# Antibody Fv mutants against a halobacterial output domain

The binder covered a surface of short helices and loops on a Halorubraceae protein, the halobacterial output domain-containing protein, whose sequence here may be a single domain. Acidic side chains lay there among small polar residues, prolines and a tyrosine. All structures and binding outcomes below were computed, and none was measured.

Target: MSVTATGHAESPSQAVVEAVAEREGVDPTDLTVPLYDAVDPEALDAVVQEALKYDDPSFRIEFRYYGYTISVSADGSVEVSETA

Starting Fv: VH: EVQLQESGPSLVKPSQTLSLTCSVTGDSVTSDYWSWIRKFPGNKLEYMGYINYEGSTYYHPSLKSRISITRDTSKNQYYLQLNSVTTEDTATYYCASYSEIVWGAGTTVTVSS VL: DIVLTQSPATLSVTPGDSVSLSCRASQSIDFYLHWYQQKSHESPRLLIKYASILVSGIPSRFSGSGSGTDFTLSINSVETEDFGMYFCQQQFSKNETFGGGTKLEIK

In silico complex, binder last:
């Protein structure tokens, strides 16, 4: 089942963690796999912030985290989907 | 409840290898990220690295050439090996869990001739 | 590396005073900030996890606030048992880092 979550987080990395936690039905602080093992959160935040400056609607970063496929768009929105 | 206990020598000579054991109870060593942290004289703390669920490791860049973190799942233990120690490696060494944010009691290691 | 700067380095107070300790990160670490107390010859004691969650068994006079780069540990009505060192730790990046500490001492 694919679930799309729009985060209210201040950063892309925080939005990813919140979206995955929502999908898992737990608090973000209860996740047992740190985001930094799947993606560099400093780099993720920096690249998305840079993409926002240029307003590139085709920009996406995709990676695997917590057993999901995560897609982050230039506006910082996060899509969480089951891996096919 | 997760508990961690460090064990190993309290005195190591310069140029030797420091070897420490962390014994884990209340959880499996394959169920978390397990870290080594050390505290120097003067109370400065340094994160050394971790070993995760799958046995993959991360090491602090300043230690990468000298450090090894391994585990033995049958004993529910994980280990620190630090090669070519100097007096600057004198510290209290702690093991710690990521998800529970729990530390061991610590073991003090002095590196001295 | 993400630098955590704690201030003040030393805080001298009388029991009963209320105090605030600062931890400032060189870049955003979201809520991945933990606070510890460490007394002489003891291991660190976790007080607050994830910036604001009080750890079970820790007295309610301790509280944490902040997110992003500016974090505060507050102690309402300091007791004599509270004197010691206080550290912050970030777990945002793989290369976790610690603050330099604040020494809370009796005036």
């Amino acid at each position: 089942m694919s679930v799309t979550a729009t985060g209210h987080a201040e950063s892309p990395s925080q939005a990813v963690v919140e979206a995955v936690a929502e999908r898992e039905g737990v608090d973000p602080t209860d996740l047992t796999v740190p985001l930094y093992d799947a993606v560099d959160p400093e780099a993720l935040d920096a690249v998305v912030q840079e993409a926002l400056k240029y307003d590139d609607p085709s920009f996406r970063i995709e990676f695997r985290y917590y057993g999901y496929t995560i897609s982050v768009s230039a506006d910082g929105s996060v899509e969480v989907s089951e891996t096919a | 409840e997760v508990q961690l206990q460090e064990s190993g020598p309290s005195l190591v000579k310069p140029s030797q290898t420091l070897s420490l054991t962390c014994s884990v109870t209340g959880d499996s060593v394959t169920s978390d990220y397990w870290s080594w942290i050390r505290k120097f004289p003067g109370n400065k703390l340094e994160y050394m690295g971790y070993i995760n669920y799958e046995g993959s490791t991360y090491y602090h860049p300043s230690l990468k050439s000298r450090i090894s973190i391994t585990r033995d799942t049958s004993k529910n233990q994980y280990y620190l090996q630090l090669n070519s120690v100097t007096t600057e490696d004198t510290a209290t060494y702690y093991c710690a869990s990521y998800s529970e944010i729990v530390w061991g009691a610590g073991t003090t290691v002095t590196v001295s001739s | 590396d993400i630098v955590l700067t704690q201030s003040p380095a030393t805080l001298s107070v009388t029991p009963g005073d209320s105090v605030s300790l600062s931890c400032r990160a060189s870049q955003s670490i979201d809520f991945y900030l933990h606070w510890y107390q460490q007394k002489s010859h003891e291991s660190p004691r976790l007080l607050i996890k994830y910036a604001s969650i009080l750890v079970s068994g820790i007295p309610s006079r301790f509280s944490g606030s902040g997110s992003g780069t500016d974090f505060t540990l507050s102690i309402n009505s300091v007791e004599t048992e509270d004197f010691g060192m206080y550290f912050c730790q970030q777990q945002f990046s793989k290369n976790e880092t610690f603050g330099g500490g604040t020494k809370l001492e009796i005036k």

Binder residues are labelled HC (heavy chain) or LC (light chain) and numbered sequentially along each chain, not by an antibody scheme. Unlabelled residues belong to the target. Each mutant was built on and compared with the reference, the best design so far, and its mutations were carried forward only if it became the new reference.

## LC p.Phe31Tyr/p.Gln91Leu

This mutant was a far poorer predicted binder than the starting design. LC Phe31 in CDR-L1 had packed against Gln14, Pro28 and Thr29, while LC Gln91 in CDR-L3 only grazed Tyr36. The model could not place the mutant reliably, so neither the added hydroxyl nor the lost amide could be blamed.

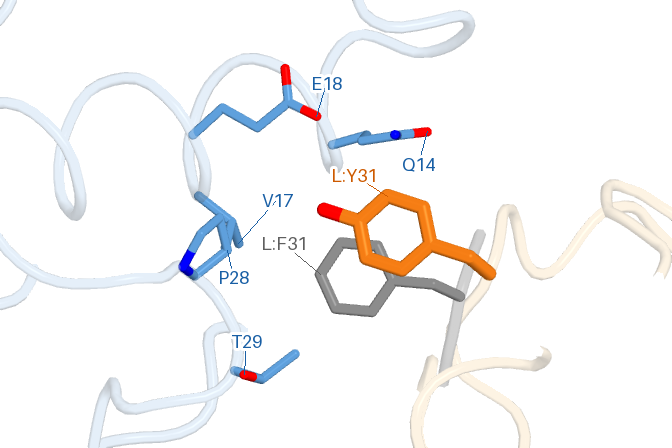
LC p.Phe31Tyr overlaid on the reference pose near Gln14, Pro28 and Thr29, with the old side chain gray, the new one orange and target residues blue. These views use one predicted model apiece and draw its polar contacts as dashes; a bond that most other predictions lack is treated as absent in the text.

## HC p.Tyr33Glu/p.Ser99Gly

The modelled interaction got much weaker, with no dependable pose. HC Tyr33 in CDR-H1 had rested on Val33, Pro34 and Asp37 and hydrogen-bonded to the last, and HC Ser99 in CDR-H3 had touched Thr32. Glutamate may have repelled Asp37, while glycine removed a contacting side chain.

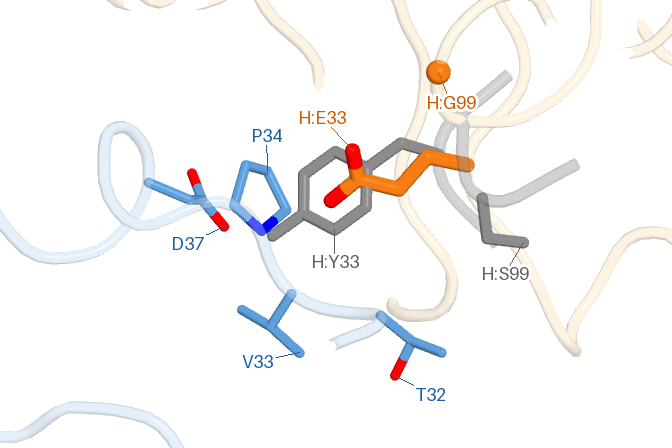
HC p.Tyr33Glu/p.Ser99Gly overlaid on the reference pose beside Thr32, Val33, Pro34 and Asp37.

## HC p.Tyr53Val / LC p.Asp30Pro

By the model, this pair was far less likely to bind, and its placement was uncertain. HC Tyr53 in CDR-H2 had hydrogen-bonded to Thr32 and packed on Thr32 and Val33. LC Asp30 in CDR-L1 had hydrogen-bonded to Ser11, Ser13 and the Gln14 backbone. Neither new side chain could form such bonds, and proline may also have distorted the loop.

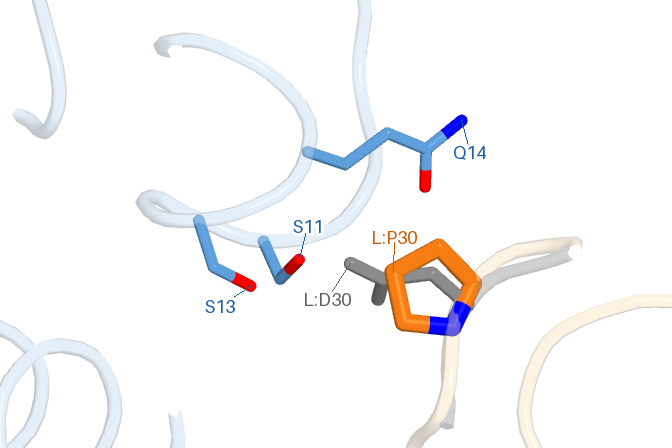
LC p.Asp30Pro overlaid on the reference pose near Ser11, Ser13 and Gln14.

## HC p.Ile101Leu / LC p.Lys94Arg

This mutant was expected to be a stronger binder and became the reference. In CDR-L3, LC Lys94 had merely packed on Tyr36. Arginine kept that contact and added a salt bridge to Asp37 and hydrogen bonds to the backbone of both residues. Its broad guanidinium group plausibly helped, although the CDR-H3 change at HC 101, which had no steady target contact before or after, could also have contributed.

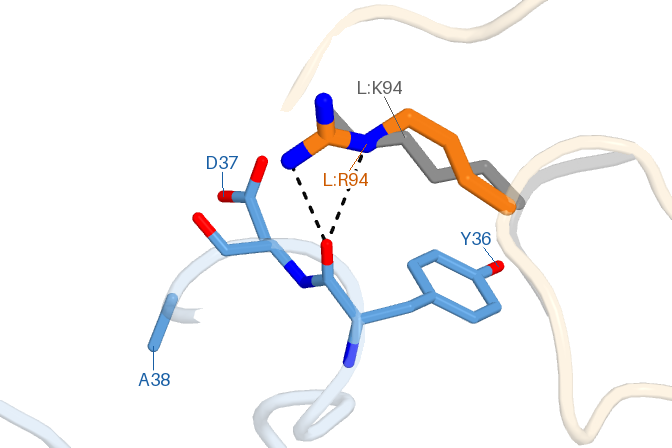
LC p.Lys94Arg beside Tyr36, Asp37 and Ala38.

## HC p.Asn52His/p.Tyr98Met

The result was a poorer predicted binder. Histidine at HC 52 in CDR-H2 preserved the hydrogen bond to Asp37, but methionine at HC 98 in CDR-H3 traded packing on Pro34 for Tyr36. HC Tyr50 also lost its hold on Asp37, and HC Tyr33 its contact with Val33, suggesting a disturbed aromatic cluster.

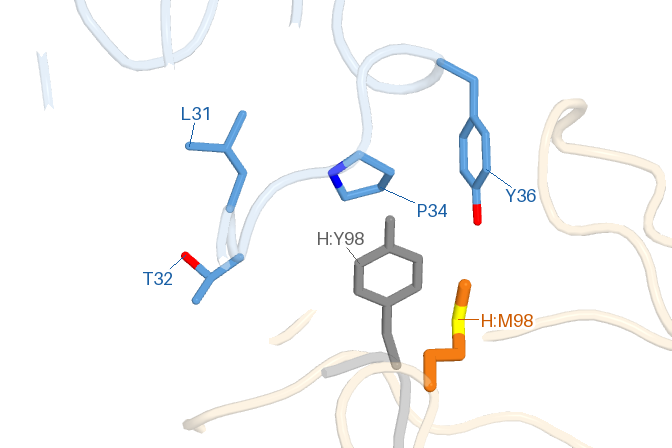
HC p.Tyr98Met near Thr32, Pro34 and Tyr36.

## LC p.Ser93Glu/p.Glu96Tyr

These CDR-L3 mutations made the modelled interaction much weaker and left no trustworthy pose. LC Ser93 had brushed Tyr36 and Glu42, so glutamate there risked charge repulsion. LC Glu96 had hydrogen-bonded to Tyr36, and a bulky ring may not have fitted in its place.

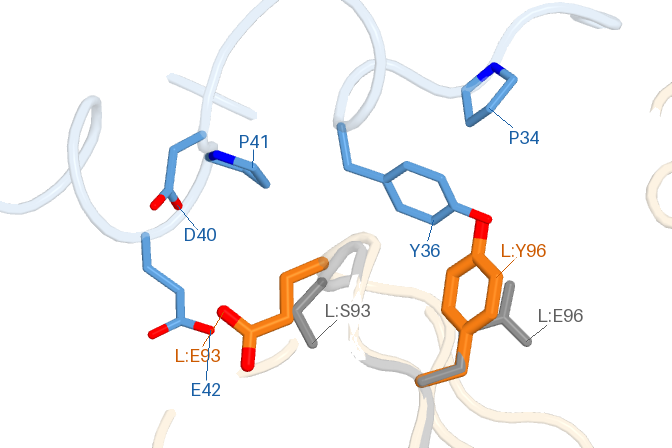
LC p.Ser93Glu/p.Glu96Tyr overlaid on the reference pose near Tyr36, Pro41 and Glu42.

## HC p.Tyr53Ala / LC p.Phe31Glu

Binding became far less likely, by the model, and the pose was unresolved. HC Tyr53 only skimmed Val33 in this reference, whereas LC Phe31 still lay against Gln14, Pro28 and Thr29. Exchanging that ring for a carboxylate seemed the costlier change, though the two were not separated.

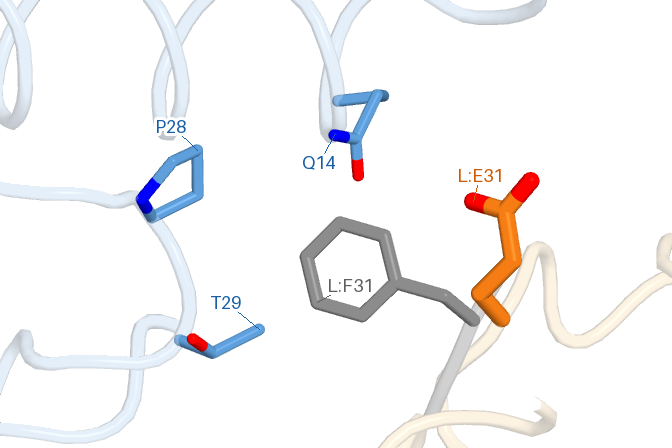
LC p.Phe31Glu overlaid on the reference pose beside Gln14, Pro28 and Thr29.

## LC p.Gln91Arg/p.Arg94Lys

This combination was expected to be a much weaker binder. Restoring lysine at LC 94 kept the Tyr36 packing but lost the salt bridge and backbone hydrogen bonds. LC Arg91 grazed Tyr36 just as glutamine had, adding charge without gaining a target partner.

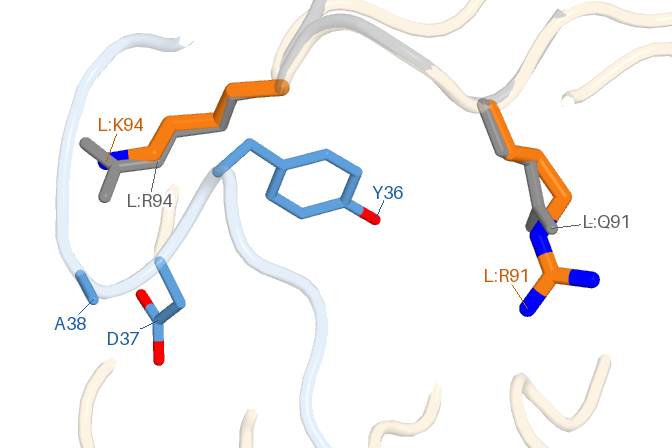
LC p.Gln91Arg/p.Arg94Lys near Tyr36, Asp37 and Ala38.

## LC p.Phe31Tyr/p.Ser93Thr

The mutant was a far poorer predicted binder and could not be positioned with confidence. Both changes were small: a hydroxyl on the ring facing Gln14, Pro28 and Thr29, and a methyl at the edge of Tyr36 and Glu42. The earlier contacts did not explain so large a loss.

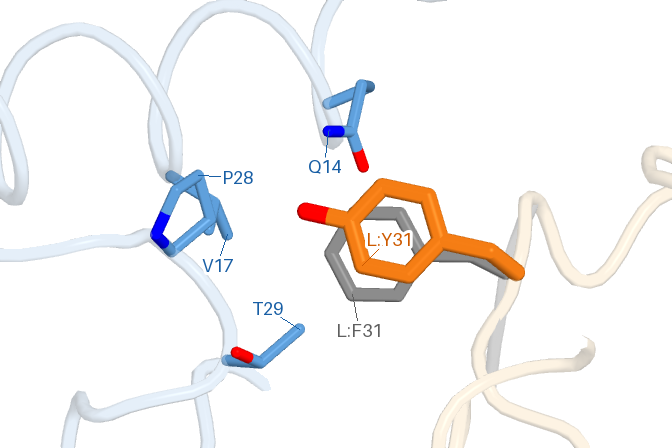
LC p.Phe31Tyr overlaid on the reference pose near Gln14, Pro28 and Thr29.

## LC p.Asp30Asn/p.Gln91Leu

The modelled interaction got stronger, and this mutant became the reference. LC Asp30 had hydrogen-bonded to Ser11 and Ser13 but sat near the like charges of Glu10 and Asp45. Neutral asparagine made only light contacts, so relief of repulsion may have outweighed the lost bonds. LC Leu91 still just grazed Tyr36, while LC Glu96 gained packing on that ring. The gain came despite LC Arg94 losing its salt bridge.

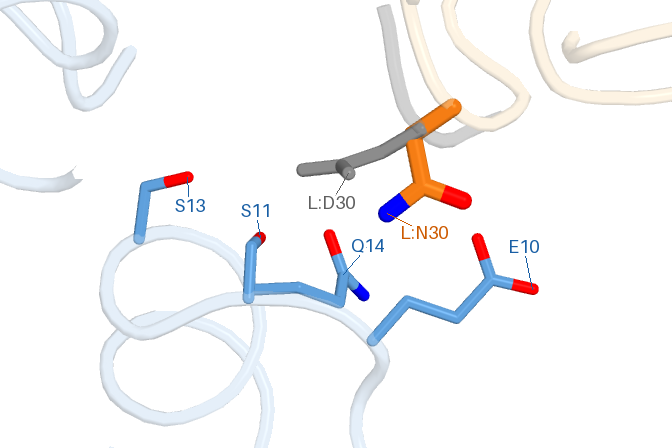
LC p.Asp30Asn beside Glu10, Ser11, Ser13 and Gln14.

## LC p.Phe31Tyr/p.Ser52Thr

By the model, this mutant was less likely to bind. LC Phe31 had packed on Gln14 and Thr29, but tyrosine kept only Gln14 and gained no hydrogen bond. LC 52 in CDR-L2 made no steady target contact in either form, so any effect from it was probably indirect.

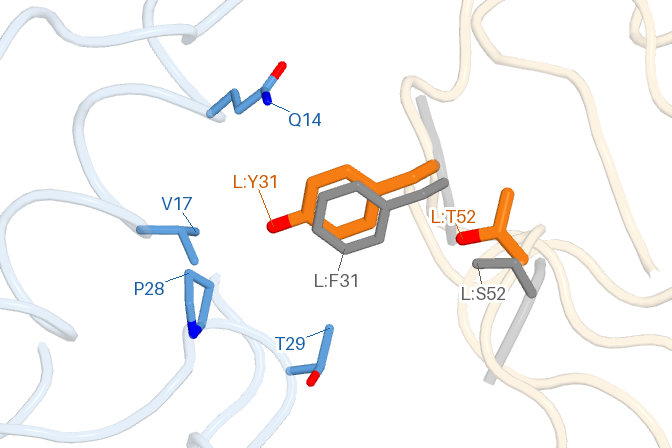
LC p.Phe31Tyr/p.Ser52Thr, with Gln14, Pro28 and Thr29 drawn.

## HC p.Tyr98Thr / LC p.Ile53Gln

A much weaker binder was expected from this pair. HC Tyr98 had covered Thr32 and Pro34, whereas the shorter threonine made no steady contact. Glutamine at LC 53 in CDR-L2 kept the Thr29 packing and added a hydrogen bond to it, which apparently could not offset the missing ring.

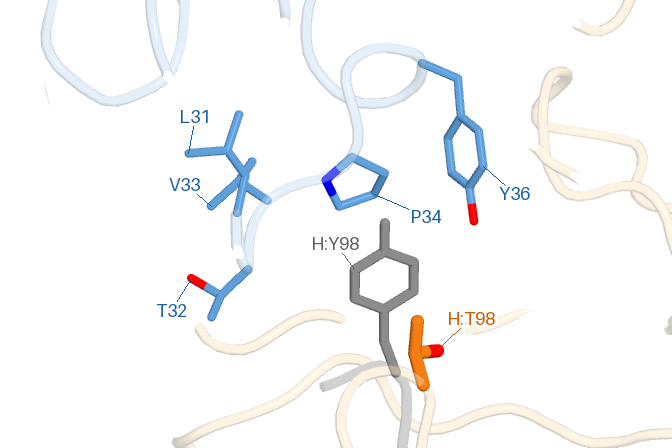
HC p.Tyr98Thr near Thr32, Val33 and Pro34.

## LC p.Phe31Tyr/p.Arg94Trp

The modelled interaction weakened sharply, with no credible pose. LC Arg94 had packed on Tyr36 and hydrogen-bonded to its backbone, a role a rigid indole may have been unable to fill. The accompanying change at LC 31, facing Gln14 and Thr29, could have shared the cost.

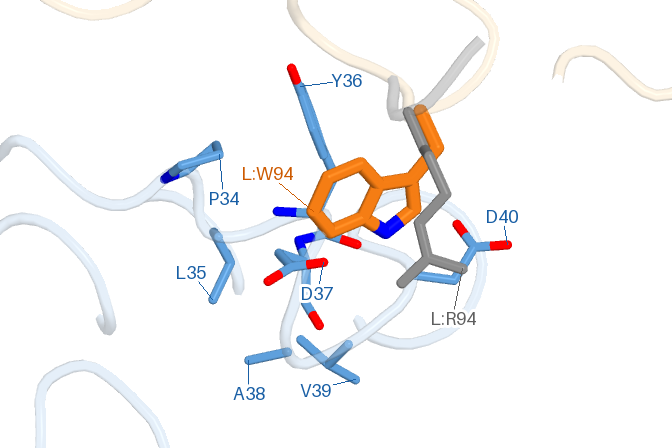
LC p.Arg94Trp overlaid on the reference pose near Pro34, Tyr36 and Asp37.

## HC p.Tyr53Leu / LC p.Phe31Tyr

This mutant was a better predicted binder and became the reference. Here LC Tyr31 kept the packing on both Gln14 and Thr29 and added a hydrogen bond to Gln14. At HC 53, packing on Val33 dwindled to a light touch. Since LC Tyr31 had appeared in several poorer mutants, its value seemed to depend on the accompanying mutations, perhaps through small shifts in pose.

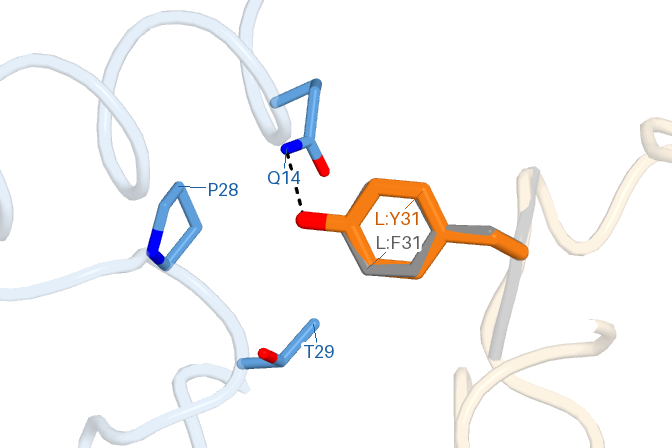
LC p.Phe31Tyr beside Gln14, Pro28 and Thr29.

## LC p.Arg94Thr/p.Glu96Trp

The model made this mutant far less likely to bind and gave it no reliable placement. LC Arg94 and LC Glu96 had both packed on Tyr36, the glutamate also hydrogen-bonding to it. Threonine may have been too short and tryptophan too bulky to maintain that arrangement.

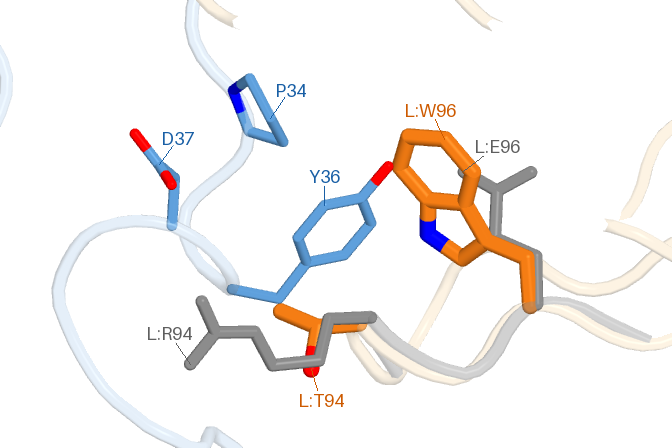
LC p.Arg94Thr/p.Glu96Trp overlaid on the reference pose near Pro34, Tyr36 and Asp37.

## HC p.Tyr50Asn / LC p.Tyr31Glu

The outcome was a far poorer predicted binder. HC Tyr50 in CDR-H2 had packed on Tyr36 and Asp37 and hydrogen-bonded to Asp37, while LC Tyr31 had held Gln14 and Thr29. Neither replacement made steady contact, and HC Ser99 left Thr32. A new hydrogen bond from LC Asn30 to Ser13 was apparently little compensation.

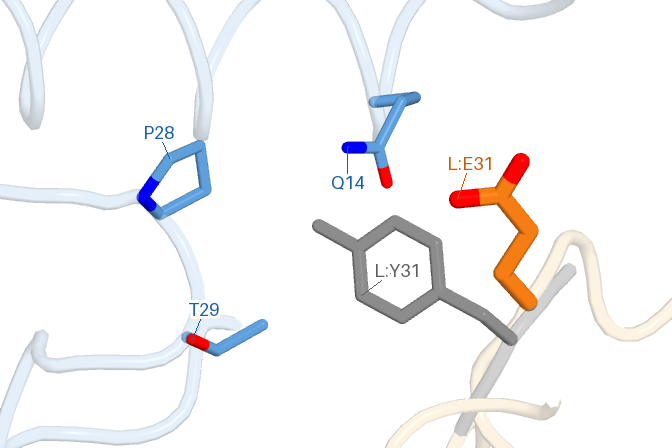
LC p.Tyr31Glu near Gln14, Pro28 and Thr29.

## HC p.Tyr50Leu / LC p.Tyr31Arg

This mutant was expected to bind much more weakly, and its pose was uncertain. Leucine at HC 50 had no hydroxyl for Asp37, and arginine at LC 31 had no aromatic ring for Gln14 and Thr29. Hydrophobicity and positive charge together seemed a poor substitute for the two tyrosines.

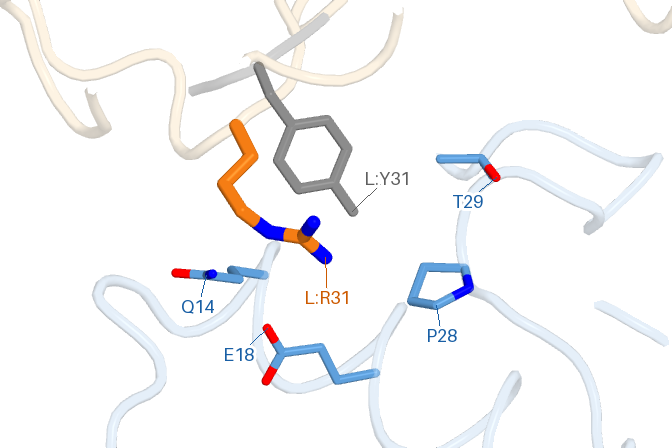
LC p.Tyr31Arg overlaid on the reference pose near Gln14, Glu18, Pro28 and Thr29.

## The final design and the target's preferences

The best design carried HC p.Tyr53Leu/p.Ile101Leu and LC p.Asp30Asn/p.Phe31Tyr/p.Gln91Leu/p.Lys94Arg. It was a far better predicted binder than the start, with a confidently modelled interface.

Final Fv: VH: EVQLQESGPSLVKPSQTLSLTCSVTGDSVTSDYWSWIRKFPGNKLEYMGYINLEGSTYYHPSLKSRISITRDTSKNQYYLQLNSVTTEDTATYYCASYSELVWGAGTTVTVSS VL: DIVLTQSPATLSVTPGDSVSLSCRASQSINYYLHWYQQKSHESPRLLIKYASILVSGIPSRFSGSGSGTDFTLSINSVETEDFGMYFCQQLFSRNETFGGGTKLEIK

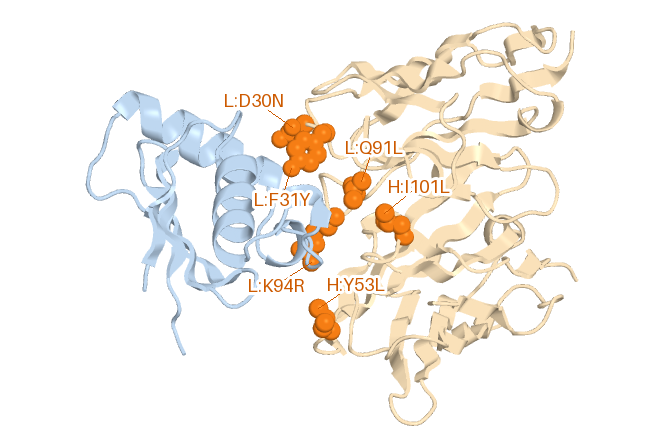
The whole final complex, with the target pale blue, the binder pale orange and side chains that differ from the start as orange spheres.

Because mutations came in pairs, preferences at single positions remained inferences. Along Thr32 to Asp37, the predictions favored tyrosines at HC 33, 50 and 98 for packing, with HC Tyr33, HC Tyr50 and HC Asn52 hydrogen-bonding to Asp37. Around Tyr36, they favored a long arginine at LC 94, even without a lasting salt bridge, and a hydrogen-bonding glutamate at LC 96.

At Gln14 and Thr29, the preferred arrangement was a neutral amide at LC 30 and an aromatic ring at LC 31, with tyrosine suitable when it kept its packing and bonded to Gln14. LC Tyr32 also hydrogen-bonded to Gln14, and LC Tyr50 and LC Ile53 covered Thr29. LC Phe92 packed on Pro41 and Glu42, with LC Gln27 hydrogen-bonding to the latter.

The predictions disfavored mutants that put carboxylates beside the target's acidic residues, a charge at LC 31 or bulky rings at LC 94 and 96, and those that removed the central HC tyrosines.